A lone glutamate stands among lysines, polar amides and hydrophobic side chains at this helical site on the Small EDRK-rich factor-like N-terminal domain-containing protein of Flavilitoribacter nigricans. The binder is a nanobody. Every structure and every effect on binding described here is computed, not measured.

Target sequence: MAASAQTATPKVADRQVNQQKRIIKGAKDGEVSKKEAVRLERQQKRINRSKKRAKADGEVTKKERAKLHARQNKASRNIKRAKKNNN

Starting nanobody: QVQLVESGGGLVQAGGSLRLSCAASGLDISTHPLGWFRQAPGKEREFVAAISWLGRTEYADSVKGRFTISRDNSKNTQYLQMNSLKPEDTAVYYCAASRFFLSRDREDYQYWGQGTQVTVSS

Predicted complex (target, then binder):
Amino acid sequence: MAASAQTATPKVADRQVNQQKRIIKGAKDGEVSKKEAVRLERQQKRINRSKKRAKADGEVTKKERAKLHARQNKASRNIKRAKKNNN
Amino acid sequence: QVQLVESGGGLVQAGGSLRLSCAASGLDISTHPLGWFRQAPGKEREFVAAISWLGRTEYADSVKGRFTISRDNSKNTQYLQMNSLKPEDTAVYYCAASRFFLSRDREDYQYWGQGTQVTVSS
């Protein structure tokens, strides 16, 4: 696994796409309720807003990138939890 | 390859109605947020309407109550019904699709059509 924490924006963007795919698939498969899908999407939107702010300030710092990945880690756990709760 | 193709544009009198269509290929609209944006001469492309893959909608304040976004997943096509048209609605209208989520921000859309001209005469 290449150092995803060392790749400022491409790794964050890849994770955004993958987490959105997980939410949609979970909802279409009946594993995630529509209400939970909306909540999870709000979290994705907040992460995206943070990403845009970090990029607007110029080069994304190590601290900013780590914070984004931490938020994505929490979002990933929330997606997993939502699938478990609806089963 | 993803393609979005708009149709239904044209010339219409103020107060009239027009329905735009956007047929998608290479992409399943049932799993993508969809949107419409427009660009008048000399202005930036602006948000008009969006619909989530779950069916939630958002509209620009300037079009609320007059425009309706919808989609038909079986035809892989989205629509923009435009009623009570005004001269200020004159623009090139672009359909768009996102790999992410429902958004008013054009930067969150990765797939775009080539545009269809809507002209509203007084």
């Amino acid at each position: 696994m290449a150092a995803s924490a060392q790749t400022a924006t491409p790794k964050v963007a890849d994770r955004q796409v993958n987490q959105q795919k997980r939410i949609i698939k979970g909802a279409k498969d009946g594993e995630v309720s529509k209400k939970e899908a909306v909540r999870l999407e709000r979290q994705q939107k907040r992460i995206n807003r943070s990403k845009k702010r970090a990029k607007a300030d110029g080069e994304v710092t190590k601290k900013e990138r780590a914070k984004l990945h931490a938020r994505q880690n929490k979002a990933s756990r929330n997606i997993k939890r939502a699938k478990k709760n609806n089963n | 390859q993803v393609q979005l193709v708009e149709s239904g544009g044209g010339l219409v009198q103020a107060g009239g109605s027009l329905r735009l269509s956007c047929a998608a290929s290479g992409l399943d609209i049932s799993t993508h947020p969809l949107g419409w944006f427009r660009q008048a001469p000399g202005k930036e492309r602006e948000f008009v309407a969006a619909i989530s893959w779950l069916g939630r909608t958002e509209y620009a304040d300037s079009v609320k109550g007059r425009f309706t976004i919808s989609r038909d997943n079986s035809k892989n096509t989205q629509y923009l019904q435009m009623n009570s048209l005004k001269p200020e609605d004159t623009a090139v209208y672009y359909c768009a699709a996102s790999r992410f989520f429902l958004s008013r921000d054009r930067e969150d859309y990765q797939y775009w059509g080539q545009g269809t001209q809507v002209t509203v005469s007084s």

Residues are numbered sequentially along each chain, not by an antibody scheme. All mutations are in the nanobody, and each mutant is built from and compared with the working design, the best so far.

## Positions 54 and 101

What happens with L54→A in CDR2 and F101→R in CDR3? The predicted loss is large. L54 lay against the target's K34 and F101 along its E41, Q44, K45 and N48, but the mutant cannot be placed reliably. Arginine may be unwelcome beside K45, though the shortened side chain at 54 could also matter.

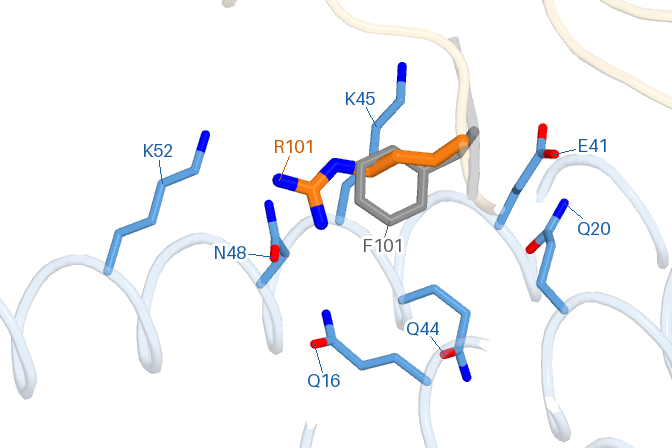
F101→R laid onto the earlier pose near the target's E41, Q44, K45 and N48, with the old side chain gray, the new one orange and target residues blue. The close-ups each come from a single predicted structure, whose polar contacts are dashed; only those that persist from model to model count as bonds in the text.

## Positions 32 and 33

How do H32→Y and P33→A in CDR1 affect binding? The modelled interaction gets stronger, and both mutations enter the working design. Neither position touches the target consistently before or after, and the binder's R99 even loses contact with the target's V17. The contacts do not explain the gain; a change in loop shape is one possibility.

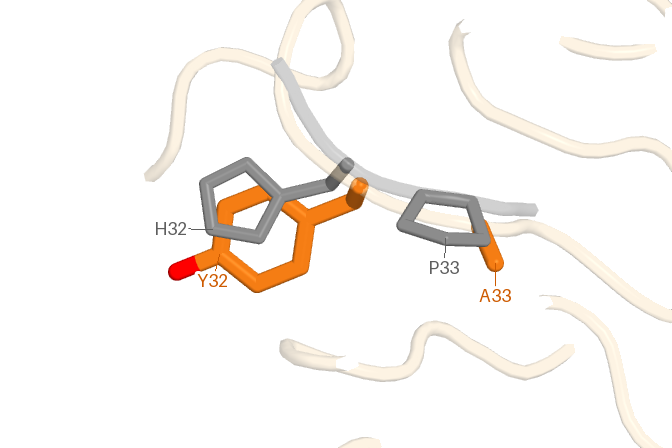
H32→Y and P33→A, with no target residue close enough to be drawn.

## Positions 53 and 54

What follows from W53→Q and L54→Y in CDR2? Predicted affinity is lower. W53 covered the target's I24 and A27 and hydrogen-bonded to its E41, whereas glutamine keeps only I24. Y54 reaches the target's I24, A27 and A37, which leucine at most grazed, but this apparently falls short of replacing the tryptophan.

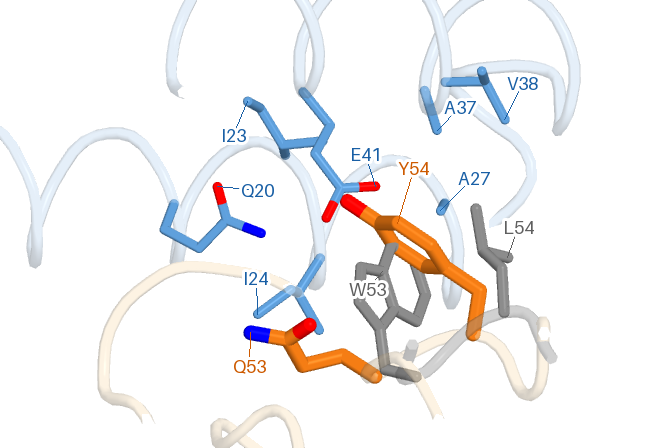
W53→Q and L54→Y beside the target's I24, A27, A37 and E41.

## Positions 31 and 100

Suppose T31→P in CDR1 is paired with F100→S in CDR3? By the model, this mutant is far less likely to bind. T31 touched the target's I24, while F100 rested against its Q16 and V17 with a backbone hydrogen bond to Q20. Now no dependable pose emerges. Serine removes hydrophobic surface and proline constrains the backbone, so either could be responsible.

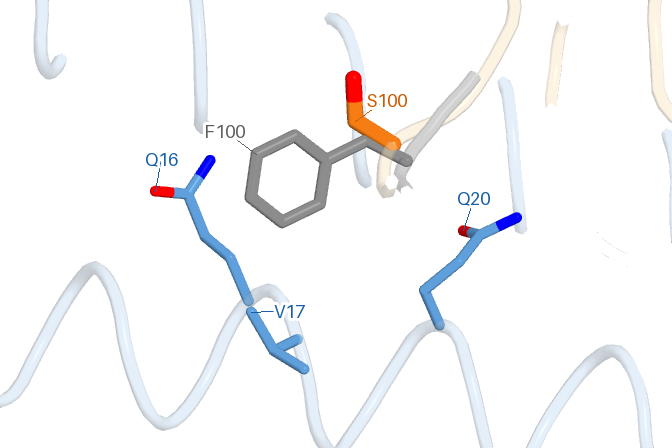
F100→S laid onto the earlier pose, near the target's Q16, V17 and Q20.

## Positions 101 and 108

What do F101→L and D108→Y do together in CDR3? They bring a large predicted loss, leaving the binder's placement uncertain. F101 lay along the target's Q44, K45 and N48, and D108 made a hydrogen bond to N48 and a salt bridge to K52. Tyrosine cannot supply that charge, a plausible cost, although leucine's share is unknown.

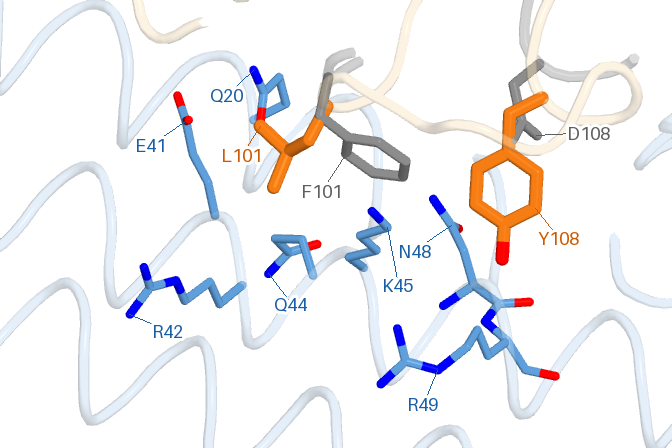
F101→L and D108→Y, shown with the target's Q44, K45, N48 and R49.

## Positions 100 and 108

How does the binder fare with F100→W and D108→S? The modelled interaction gets much weaker. Tryptophan keeps the target's V17 but loses Q16 and the backbone bond to Q20. Serine holds neither of the aspartate's target partners, N48 and K52. Both ends of the CDR3 contact surface appear to loosen.

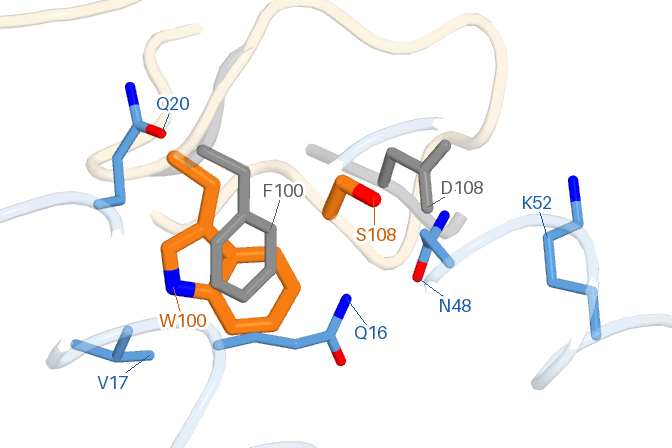
F100→W and D108→S with the target's Q16, V17, Q20, N48 and K52.

## Position 31

What is the effect of T31→D alone? Predicted affinity is higher, and D31 joins the working design. Threonine's contact with the target's I24 gives way to a salt bridge with its K28, and the binder's W53 gains contact with the target's A37. Pairing a carboxylate with that lysine probably accounts for the gain.

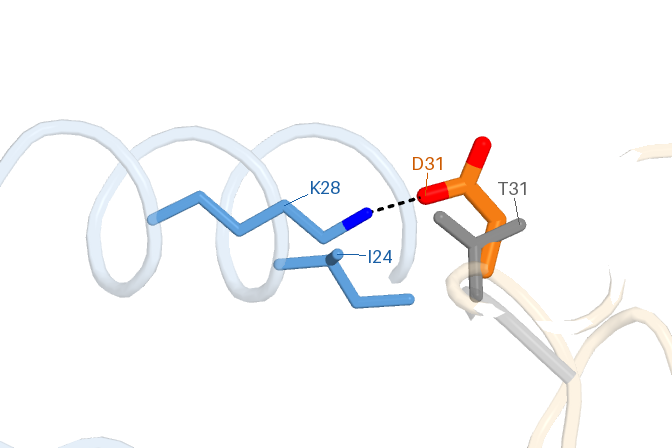
T31→D next to the target's I24 and K28.

## Position 101

What comes of F101→A by itself? Predicted affinity is about the same, so the working design keeps F101. The ring lay along the target's E41, Q44, K45 and N48; alanine touches only E41, and the binder's F100 loses its backbone bond to the target's Q20. For all its contacts, the ring seems to add little overall.

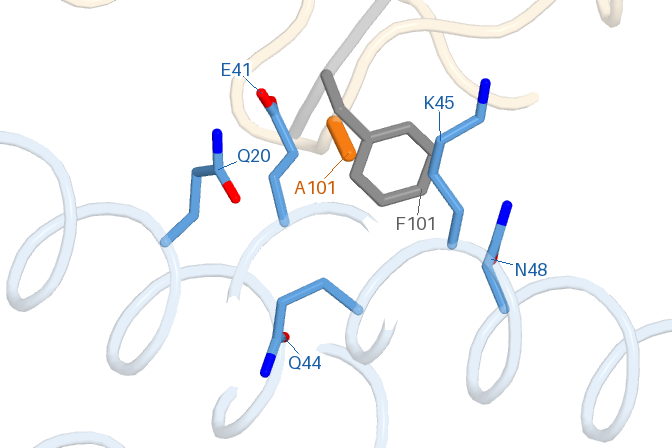
F101→A among the target's E41, Q44, K45 and N48.

## Position 53

How does W53→M compare? The mutant is much less likely to bind, according to the model. Tryptophan spanned the target's I24, A27 and A37 and donated a hydrogen bond to E41, while methionine retains only I24. A flexible hydrophobic chain seems a poor substitute for a broad ring system with an NH group.

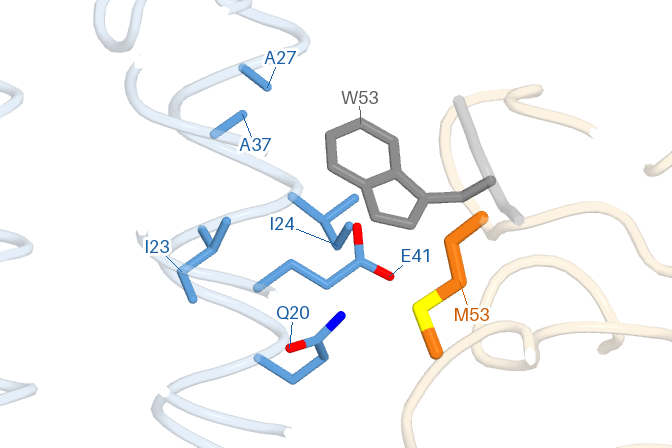
W53→M facing the target's I24, A27, A37 and E41.

## Positions 31 and 101

Where do D31→E and F101→Y lead? The result is a predicted loss. Glutamate preserves the salt bridge to the target's K28, and tyrosine gives up the target's E41 but adds a hydrogen bond to its N48. These similar contacts offer no clear explanation, and the two mutations cannot be separated.

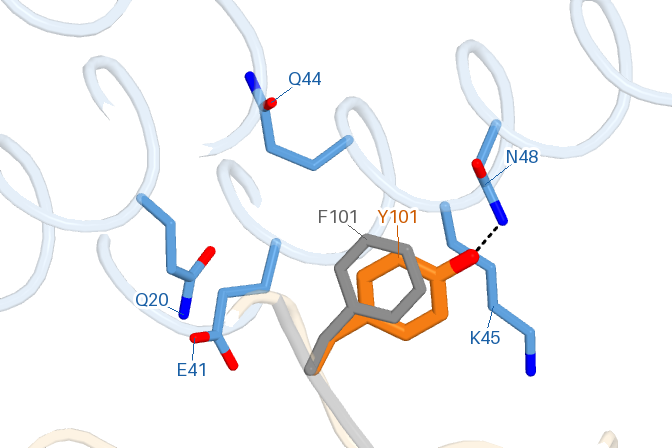
F101→Y alongside the target's E41, Q44, K45 and N48.

## Positions 30 and 101

What about S30→V in CDR1 with F101→I? The modelled interaction weakens. Valine has no hydroxyl to maintain serine's hydrogen bond with the target's K28. Isoleucine keeps the target's K45 and N48 but loses E41 and Q44. Since alanine was tolerated at 101, lost bulk alone is an unlikely cause; the missing hydrogen bond or isoleucine's branched shape may matter more.

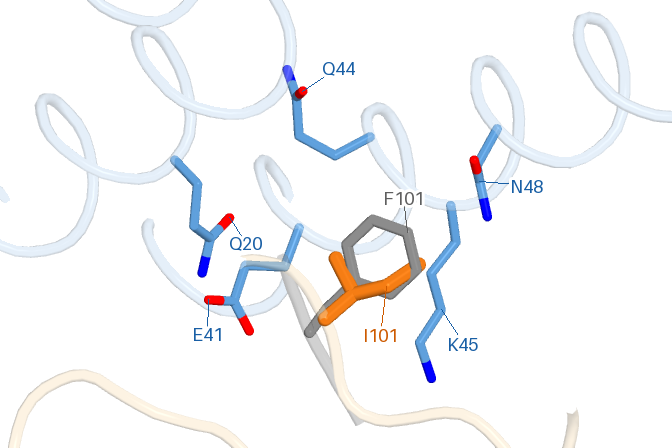
F101→I near the target's E41, Q44, K45 and N48.

## Positions 54 and 108

What results from L54→D and D108→V? Predicted affinity drops. D54 only brushes the target's K34, where leucine had nestled, and forms no salt bridge. Valine forfeits D108's bonds to the target's N48 and K52, and the binder's W53 loses its hydrogen bond to the target's E41. An acid apparently needs to be well placed to help, even on this basic surface.

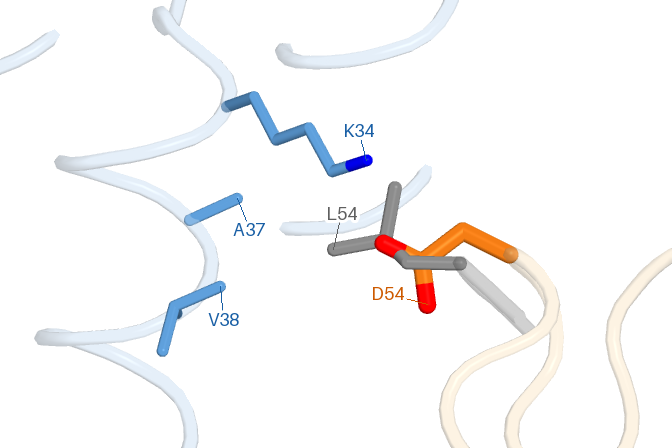
L54→D near the target's K34, A37 and V38.

## Positions 30 and 54

How do S30→N and L54→I play out? By the model, binding becomes less likely. Asparagine is polar but fails to reproduce serine's hydrogen bond to the target's K28. Isoleucine only skims the target's K34 and V38, where leucine sat against K34. Exact shape may count at either position.

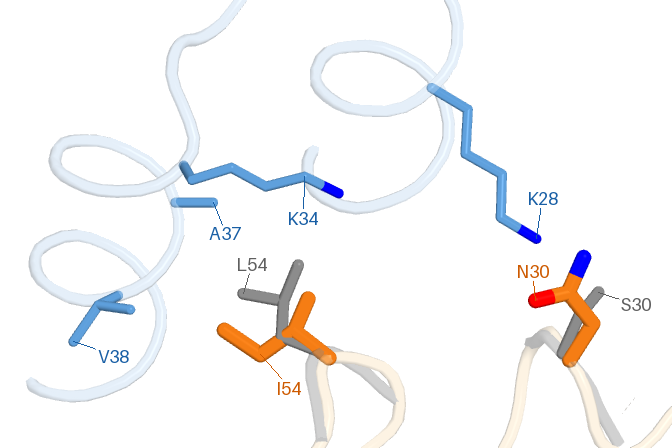
S30→N and L54→I with the target's K28, K34, A37 and V38.

## Positions 31 and 33

What if D31→T and A33→P restore the starting residues? The modelled interaction is weaker. Threonine touches the target's I24 and hydrogen-bonds to its K28, but the salt bridge is gone. Position 33 stays off the interface. This fits the earlier benefit of aspartate, though proline may also contribute.

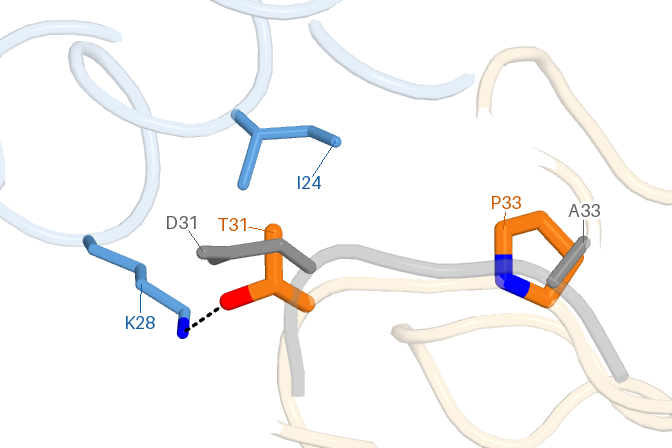
D31→T and A33→P, with the target's I24 and K28.

## Positions 30 and 105

What is the outcome of S30→K in CDR1 and D105→K in CDR3? Predicted affinity is far lower. K30 replaces a hydrogen bond to the target's K28 with a nearby positive charge, and K105 loses aspartate's salt bridge to the target's K52. Both put lysine opposite lysine, so repulsion is a likely cause.

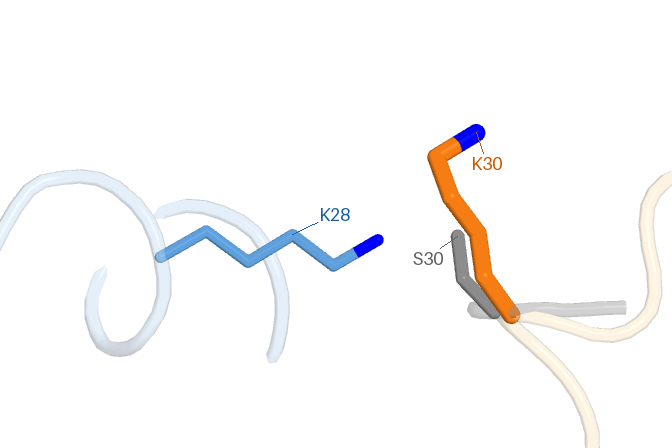
S30→K beside the target's K28.

## Positions 56 and 101

What happens when R56→L in CDR2 accompanies F101→A? There is a predicted gain, and both are carried into the working design. Arginine lay against the target's V38; leucine only grazes V38 and E41, while the binder's L54 shifts onto the target's A37 and V38. A101 keeps the ring's contacts with the target's Q44 and K45, and its backbone bonds to N48.

Because F101→A alone was neutral, R56→L probably supplies the benefit, alone or in concert with it. Removing a positive charge near the target's R42 and K45 may be the reason.

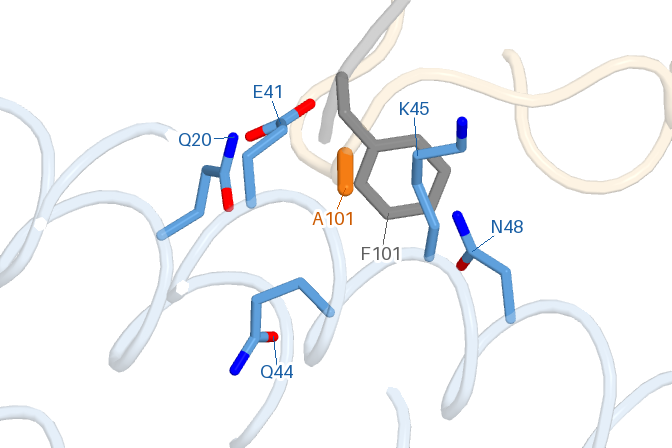
F101→A with the target's E41, Q44, K45 and N48.

## Position 103

What does S103→I do in CDR3? It lowers predicted affinity. Both side chains make only marginal contact with the target's N48. However, the binder's A101 loses its backbone bond to N48, and both A101 and L102 lose contact with the target's K45. The bulkier residue seems to disturb the loop, despite a new salt bridge from the binder's E107 to the target's K52.

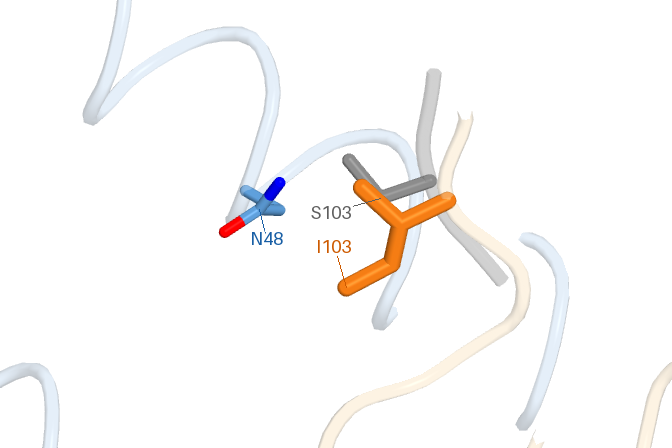
S103→I near the target's N48.

## Positions 31 and 33 with L56 and A101

How do D31→T and A33→P behave in the current working design? The predicted loss is large. Threonine exchanges the salt bridge with the target's K28 for contact with its I24, this time without a hydrogen bond, and P33 remains out of contact. The binder's A101 and L102 also lose their backbone bonds to the target's N48, suggesting that CDR1 influences how CDR3 sits.

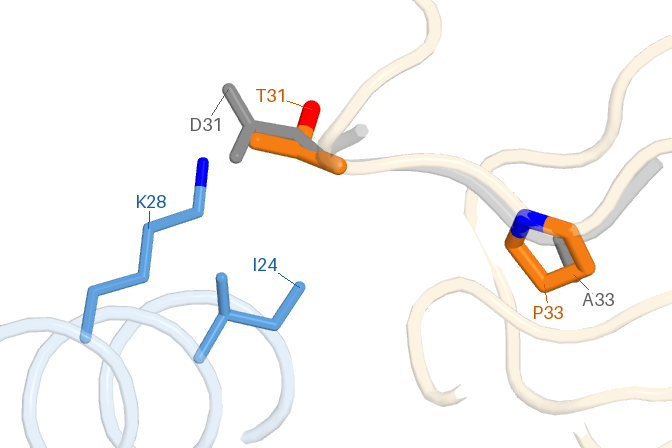
D31→T and A33→P, shown with the target's I24 and K28.

## Aromatic rings at position 53

What does W53→F change? The model makes this mutant less likely to bind. Phenylalanine keeps the target's I24 and A27 and adds I23, but loses A37 and touches E41 without a hydrogen bond. The binder's A101 and L102 lose their backbone bonds to the target's N48 too. Tryptophan's larger ring and NH both plausibly contribute.

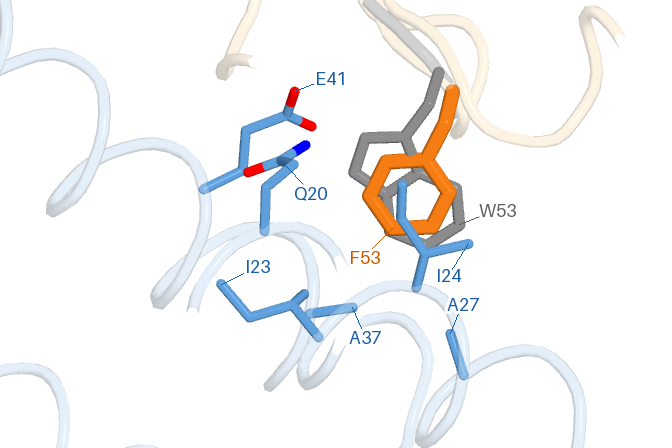
W53→F against the target's I23, I24, A27 and E41.

## What the target wants

The best design overall carries T31→D, H32→Y, P33→A, R56→L and F101→A. Its predicted affinity is far higher than that of the starting nanobody, and its interface is modelled with confidence.

Final nanobody: QVQLVESGGGLVQAGGSLRLSCAASGLDISDYALGWFRQAPGKEREFVAAISWLGLTEYADSVKGRFTISRDNSKNTQYLQMNSLKPEDTAVYYCAASRFALSRDREDYQYWGQGTQVTVSS

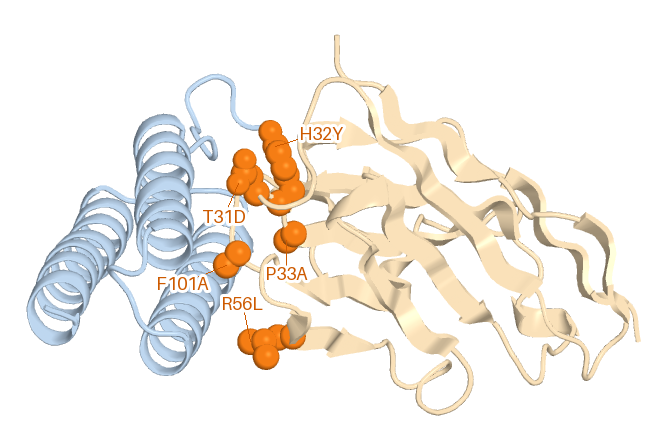
The final complex, with the target pale blue, the binder pale orange and side chains that differ from the start as orange spheres.

The predictions favor tryptophan at binder position 53, covering the target's I24, A27 and A37 while hydrogen-bonding to E41. Beside it they favor leucine at 54, against the target's A37 and V38, and leucine over arginine at 56. The binder's F100 covers the target's A13, Q16 and V17, although it was never varied alone.

The target's lysines call for acidic or small polar partners. In the final model, the binder's S30 and D31 engage the target's K28, E58 pairs with K45, D108 pairs with K51, and D105 rests against K52. Alanine suffices at binder position 101, where the backbones of A101 and L102 bond to the target's N48. Y32 and A33 are favored as a pair, apparently indirectly.

The predictions argue against replacing W53, adding positive charge opposite the target's lysines and placing a bulky branched residue at binder position 103. Every mutant that removed D108 also fared worse, though always alongside another mutation.